Designing a minibinder against a YbaK domain protein

The target is a YbaK/aminoacyl-tRNA synthetase-associated domain-containing protein from the Terrabacteria group.

Target sequence: MPIAIHSQNNKDIKLIKDKFGLLDIKSEFVIINDKDKFPAFCTSLILTGPVPENFTIPICVNDAIRMKKKILGVESGLISIIDSFSNLPAQKKYFEGDNSSFITLGSKLATIIGGAGPLKTQYSFNWEIPMNFIPDDFMASAFNTGNGCIEAVESKGLNEILGVIWPIFSSVKYPSGFENILSWISA

Starting binder sequence: FDSHEEFKQAILDRLFELIDENGEDADDYREELRSRFFNDDWFDPRDYGKEDVERHASFQLIFVLN

Every structure and binding outcome described here is predicted by computation rather than measured.

1. F59Y with I62P, both in the binder's third helix, is predicted to weaken binding. Tyr59 stays against the target's Phe143 and Thr145 and adds a hydrogen bond to the Gly148 backbone, but neither it nor Pro62 keeps hold of the target's Met131. That lost hydrophobic contact, or helix strain from proline, may outweigh the new bond. The starting design remains the baseline.

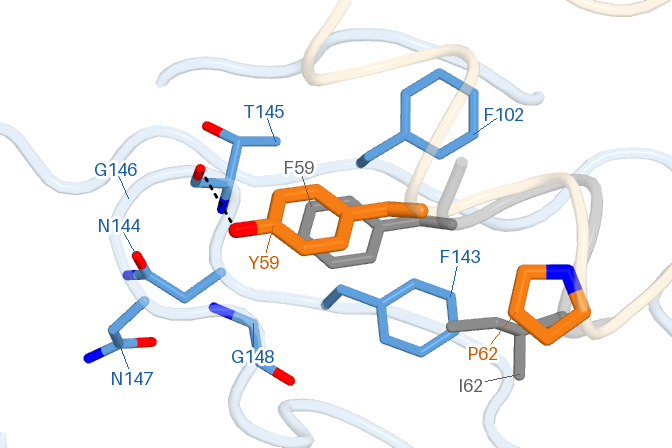
F59Y and I62P near target Phe143, Thr145 and Gly148, with old side chains in gray, new ones in orange and target residues in blue. These views use one predicted model apiece and draw its polar contacts as dashes; some don't hold up in repeat predictions, and the text doesn't count them.

2. With D47S and F63R, the design comes out far behind in the prediction. No reliable binding arrangement emerges, so only the old contacts can guide us. The binder's Asp47 formed a salt bridge with the target's Lys120, while Phe63 lay against target Thr104, Gly106, Ser107 and Met139. A charged arginine plausibly suits that partly hydrophobic site poorly.

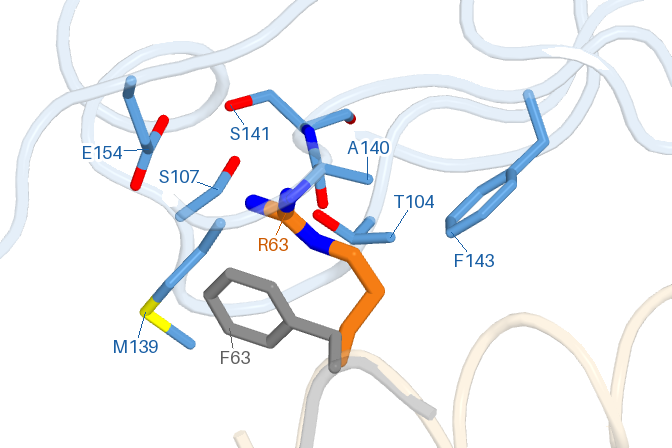
F63R overlaid on the baseline pose, near target Thr104, Ser107 and Met139.

3. Pairing F59Y with F63I gives a much poorer predicted binder, again without a dependable placement. Both mutations alter phenylalanines on the face of the third helix that covers the target's Met131, Phe143 and Met139. The replacements are chemically modest, and the old contacts do not explain so large a drop.

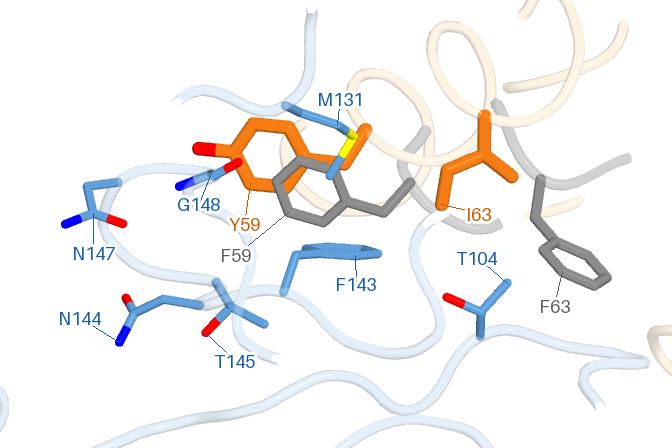
F59Y and F63I near target Thr104, Met131 and Phe143.

4. F37Y and F43K, in the binder's long loop, are predicted to diminish binding sharply. The complex is too uncertain to read. Phe37 only grazed the target's Leu105 and Ala116, whereas Phe43 rested on target Pro118. Exchanging that ring for a charged lysine is the likelier problem, since aromatic faces stack well on proline.

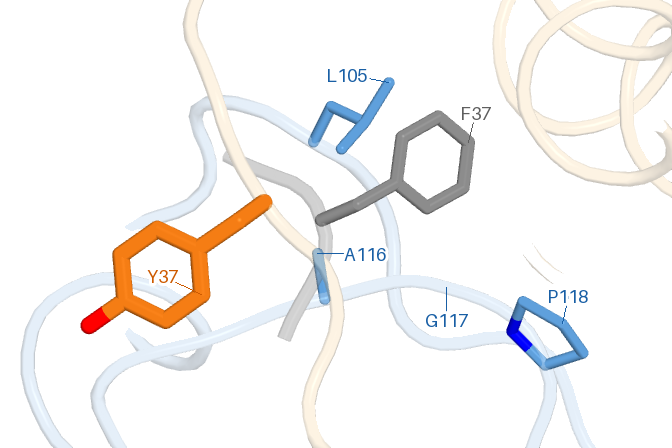
F37Y superimposed on the baseline pose, beside target Leu105, Ala116 and Pro118.

5. The combination of F38Q and F63P also falls far behind in the prediction, with no trustworthy pose. Glutamine puts a polar amide where the binder's loop leaned on the target's Ala116, and proline probably disturbs the end of the third helix. Either could be responsible.

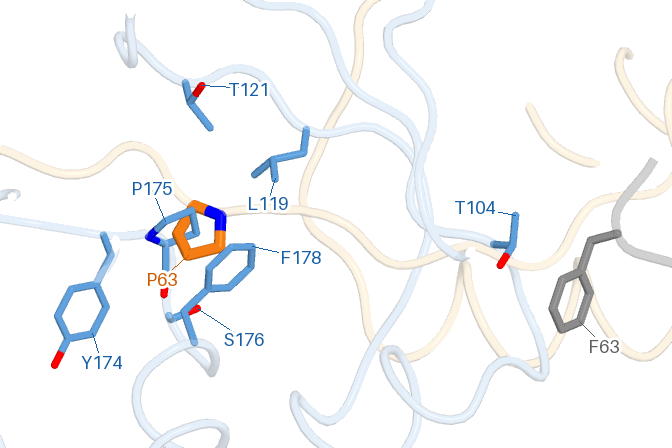
F63P placed in the baseline pose, with target Thr104, Leu119 and Phe178 drawn.

6. E32R with R36N is predicted to boost binding greatly. In the second helix, Glu32 had no lasting contact, but Arg32 reaches the target's Gly106. In the adjoining loop, Asn36 trades arginine's contact with target Leu105 for a hydrogen bond to the Gly106 backbone, which glycine leaves accessible to a short amide. The binder's Lys8 and Leu12 also settle against Leu105, and Asp41 bonds to target Ser176. The Asp47 salt bridge disappears, so it seems dispensable. This pair is carried forward as the new baseline.

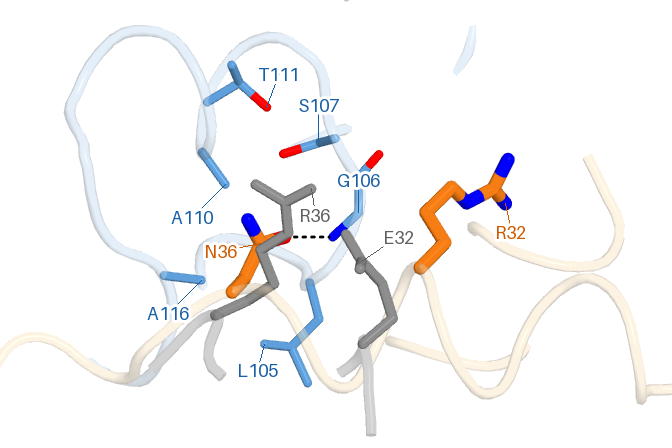
E32R and R36N beside target Leu105, Gly106 and Thr111.

7. Adding L33Q and F37M makes a poorer predicted binder. Gln33, in the second helix, still meets the target's Leu105, though a polar amide is probably a worse partner for it than leucine. Met37 preserves the main-chain hydrogen bond to target Ala116, but the binder's Phe38 slips off that residue. The Asp47 salt bridge returns without rescuing the design.

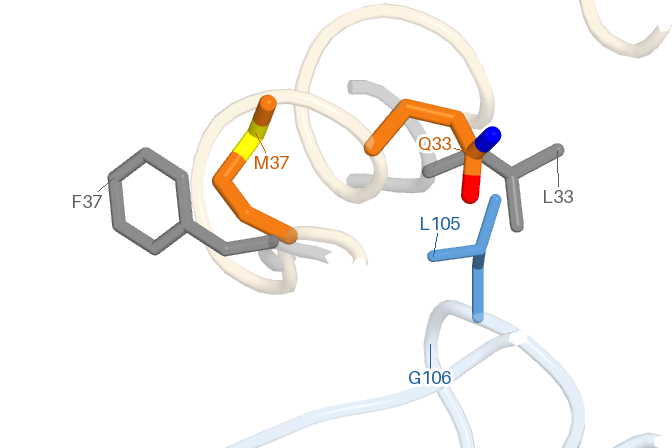
L33Q and F37M near target Leu105 and Gly106.

8. When F37M is combined with F59T, the design comes out well behind in the prediction. Met37 again keeps the backbone bond. The binder's Phe59, however, spanned target Phe102, Met131, Phe143, Thr145 and Gly148, and threonine reaches only Phe143. A small side chain apparently cannot cover this broad patch, and the binder's Ile62 loses Phe143 as well.

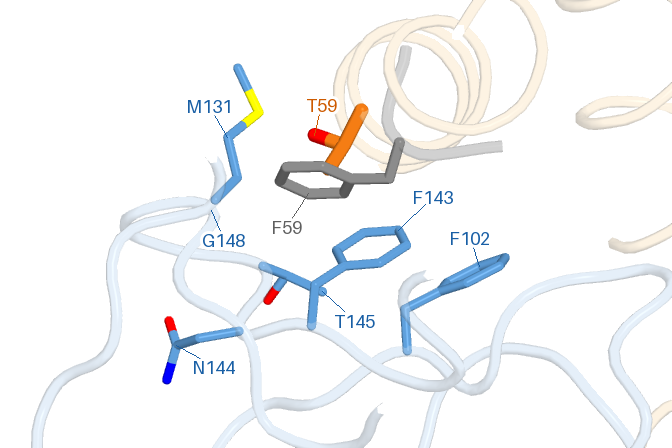
F59T facing target Phe102, Met131, Phe143 and Thr145.

9. Q60E and I62V, both in the third helix, are predicted to weaken binding. Glu60 retains glutamine's hydrogen bond to the target's Leu105 backbone and adds a bond to Gly106, while Val62 keeps isoleucine's contacts. Meanwhile the binder's Asn36 loses its own bond to Gly106, and Lys8 and Leu12 leave Leu105. Glutamate may be competing with Asn36, while also bringing a charge close to target Phe102.

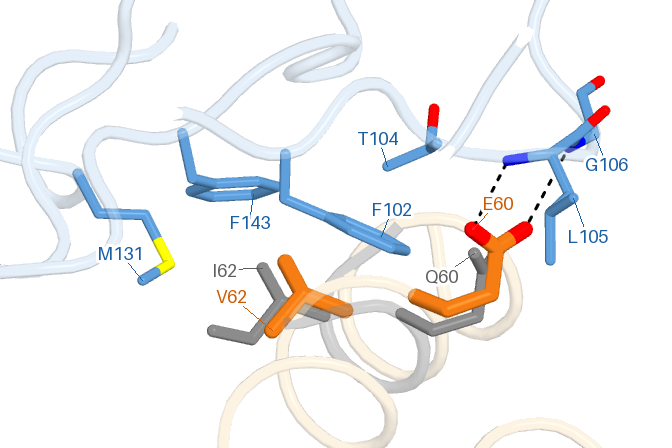
Q60E and I62V with target Phe102, Leu105, Gly106 and Met131.

10. A much poorer predicted binder results from N36I with F63N. Ile36 touches the target's Gly106, but its side chain cannot hydrogen-bond to it. Asn63 finds the backbone of target Ala140 and stays near Met139, yet gives up Thr104, Gly106 and Ser107. Each position seems to have received the chemistry that suits the other.

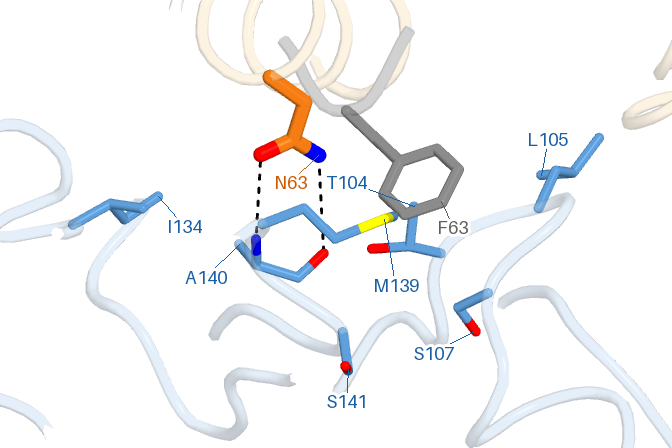
F63N near target Thr104, Met139 and Ala140.

11. L33F together with F59N is predicted to diminish binding substantially. The larger Phe33 extends from the target's Leu105 to Gly106, but Asn59, like threonine earlier, touches only target Phe143. The missing ring at 59 is the natural suspect, although crowding by Phe33 might explain why the binder's Lys8 and Leu12 leave Leu105.

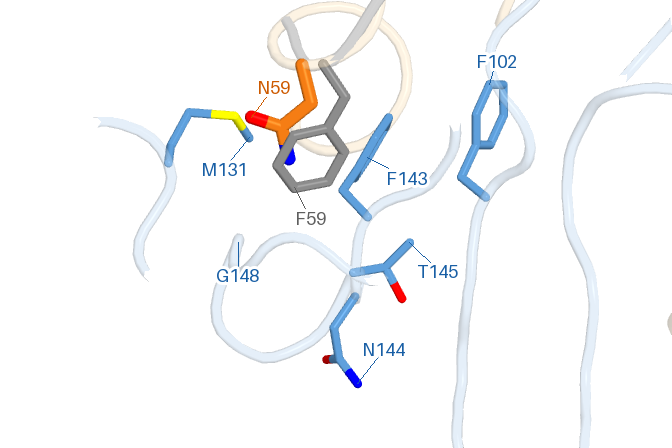
F59N opposite target Met131, Phe143 and Thr145.

12. With H56L and F63V in the third helix, the design comes out ahead in the prediction. Leu56 keeps histidine's partners, target Phe102 and Thr145, while offering a more hydrophobic surface. Val63 retains target Thr104 but exchanges Gly106, Ser107 and Met139 for Met131 and Phe143, and the binder's Phe59 now reaches target Gly146 and Asn147. The helix appears to reseat, so position 63 need not be aromatic, at least alongside Leu56 and Phe59. Both mutations join the baseline.

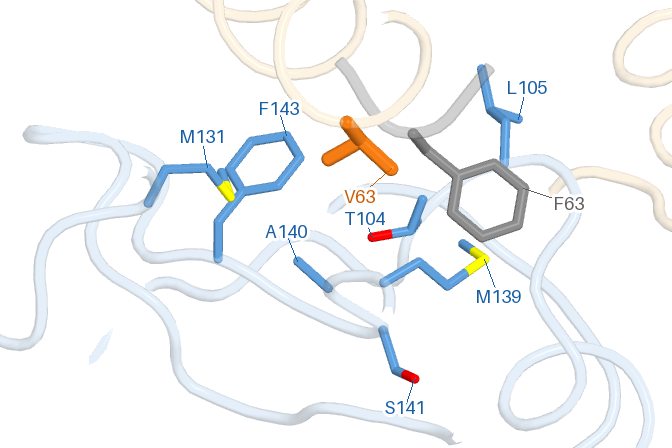
F63V among target Thr104, Met131 and Phe143.

13. L15P and F38L are predicted to weaken binding severely. Leu15 only brushed the target, but proline there probably disrupts the binder's first helix. Phe38 lay among target Phe102, Leu105, Gly117 and Pro118, whereas Leu38 touches just Gly114. The loop shifts, and the backbone bond to target Ala116 passes from binder residues 37 and 39 to Asn36.

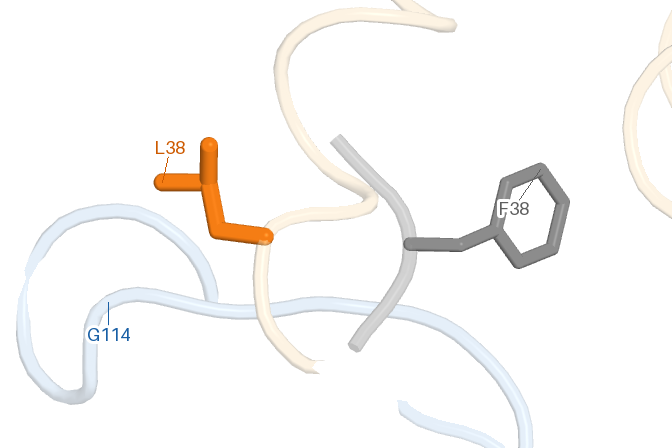
F38L near target Gly114, with the previous binder overlaid on the new pose.

14. F38L paired with L12I gives a poorer predicted binder. In the first helix, Ile12 skims the target's Leu105 just as leucine did. Leu38 contacts target Ala116 and bonds to its backbone, but again abandons the site the ring filled, suggesting that position 38 benefits from a broad aromatic side chain. The milder decline hints that Pro15 added to the previous one.

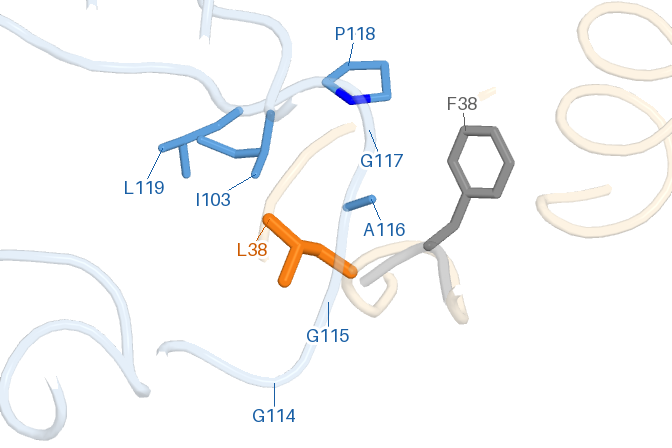
F38L along target Ala116, Gly117 and Pro118, with the previous binder superimposed on the new pose.

15. The pair L15V and F59T comes out behind in the prediction. Val15 loses a marginal contact with the target's Leu105. Thr59 keeps target Phe143 but leaves the loop from Gly146 to Gly148, and the binder's Ile62 comes off target Met131. New hydrogen bonds from the binder's Arg32 and Trp42 apparently do not make up for the lost packing.

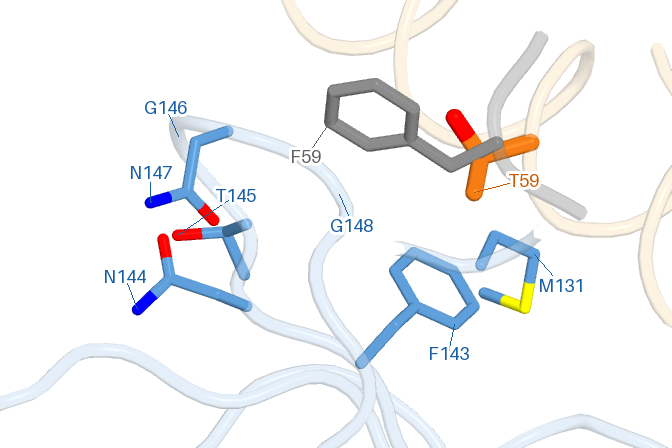
F59T beside target Phe143 and the loop from Thr145 to Gly148.

16. F37P with R55K is predicted to strengthen binding. Pro37 gives up contact with the target's Gly114 but preserves the backbone bond to Ala116, which proline can accept through its carbonyl. In the third helix, Lys55 bonds to the target's Thr145 backbone as arginine did. The binder's Leu12 and Gln60 regain target Leu105 and Thr104, respectively. Proline may stiffen the loop in a useful shape, though the contacts alone do not settle the cause. Both mutations are kept.

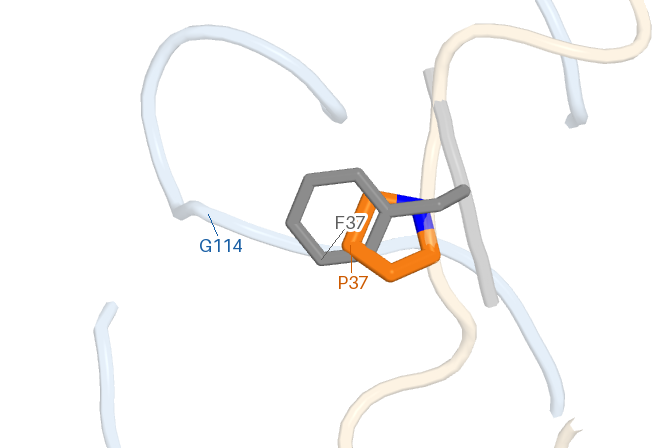
F37P near target Gly114.

The best design carries E32R, R36N, F37P, R55K, H56L and F63V. It is a far better predicted binder than the starting design, and its interface is modelled with confidence.

Final binder sequence: FDSHEEFKQAILDRLFELIDENGEDADDYRERLRSNPFNDDWFDPRDYGKEDVEKLASFQLIVVLN

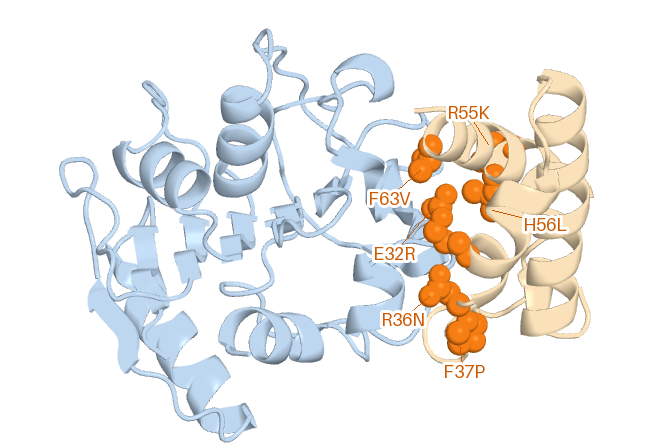
The final complex, with the target in pale blue, the binder in pale orange and side chains that differ from the start as orange spheres.

Mutations came in pairs, so preferences at single positions are inferences. On that basis, the predictions favor hydrophobic cover for the target's Phe102, Met131 and Phe143 region, supplied by the binder's third helix: leucine at 56, phenylalanine at 59 and aliphatic residues at 62 and 63. Around the target's Leu105 and Gly106, they favor leucine at binder position 33, arginine at 32, and neutral amides at 36 and 60 that hydrogen-bond to the target backbone.

In the binder's loop, the favored arrangement has Pro37 and Asn39 making main-chain bonds to target Ala116, with the rings of Phe38 and Phe43 against target Pro118. The binder's Trp42, never mutated here, makes extensive contacts that include target Ile103, Ile113, Leu119 and Phe178, and is probably worth preserving.

The predictions argue against shrinking the rings at 38 and 59, placing polar or charged side chains at 33, 43 or 63, and putting proline in the helices. They also discourage giving up hydrophobic packing for an extra hydrogen bond or for the salt bridge to the target's Lys120.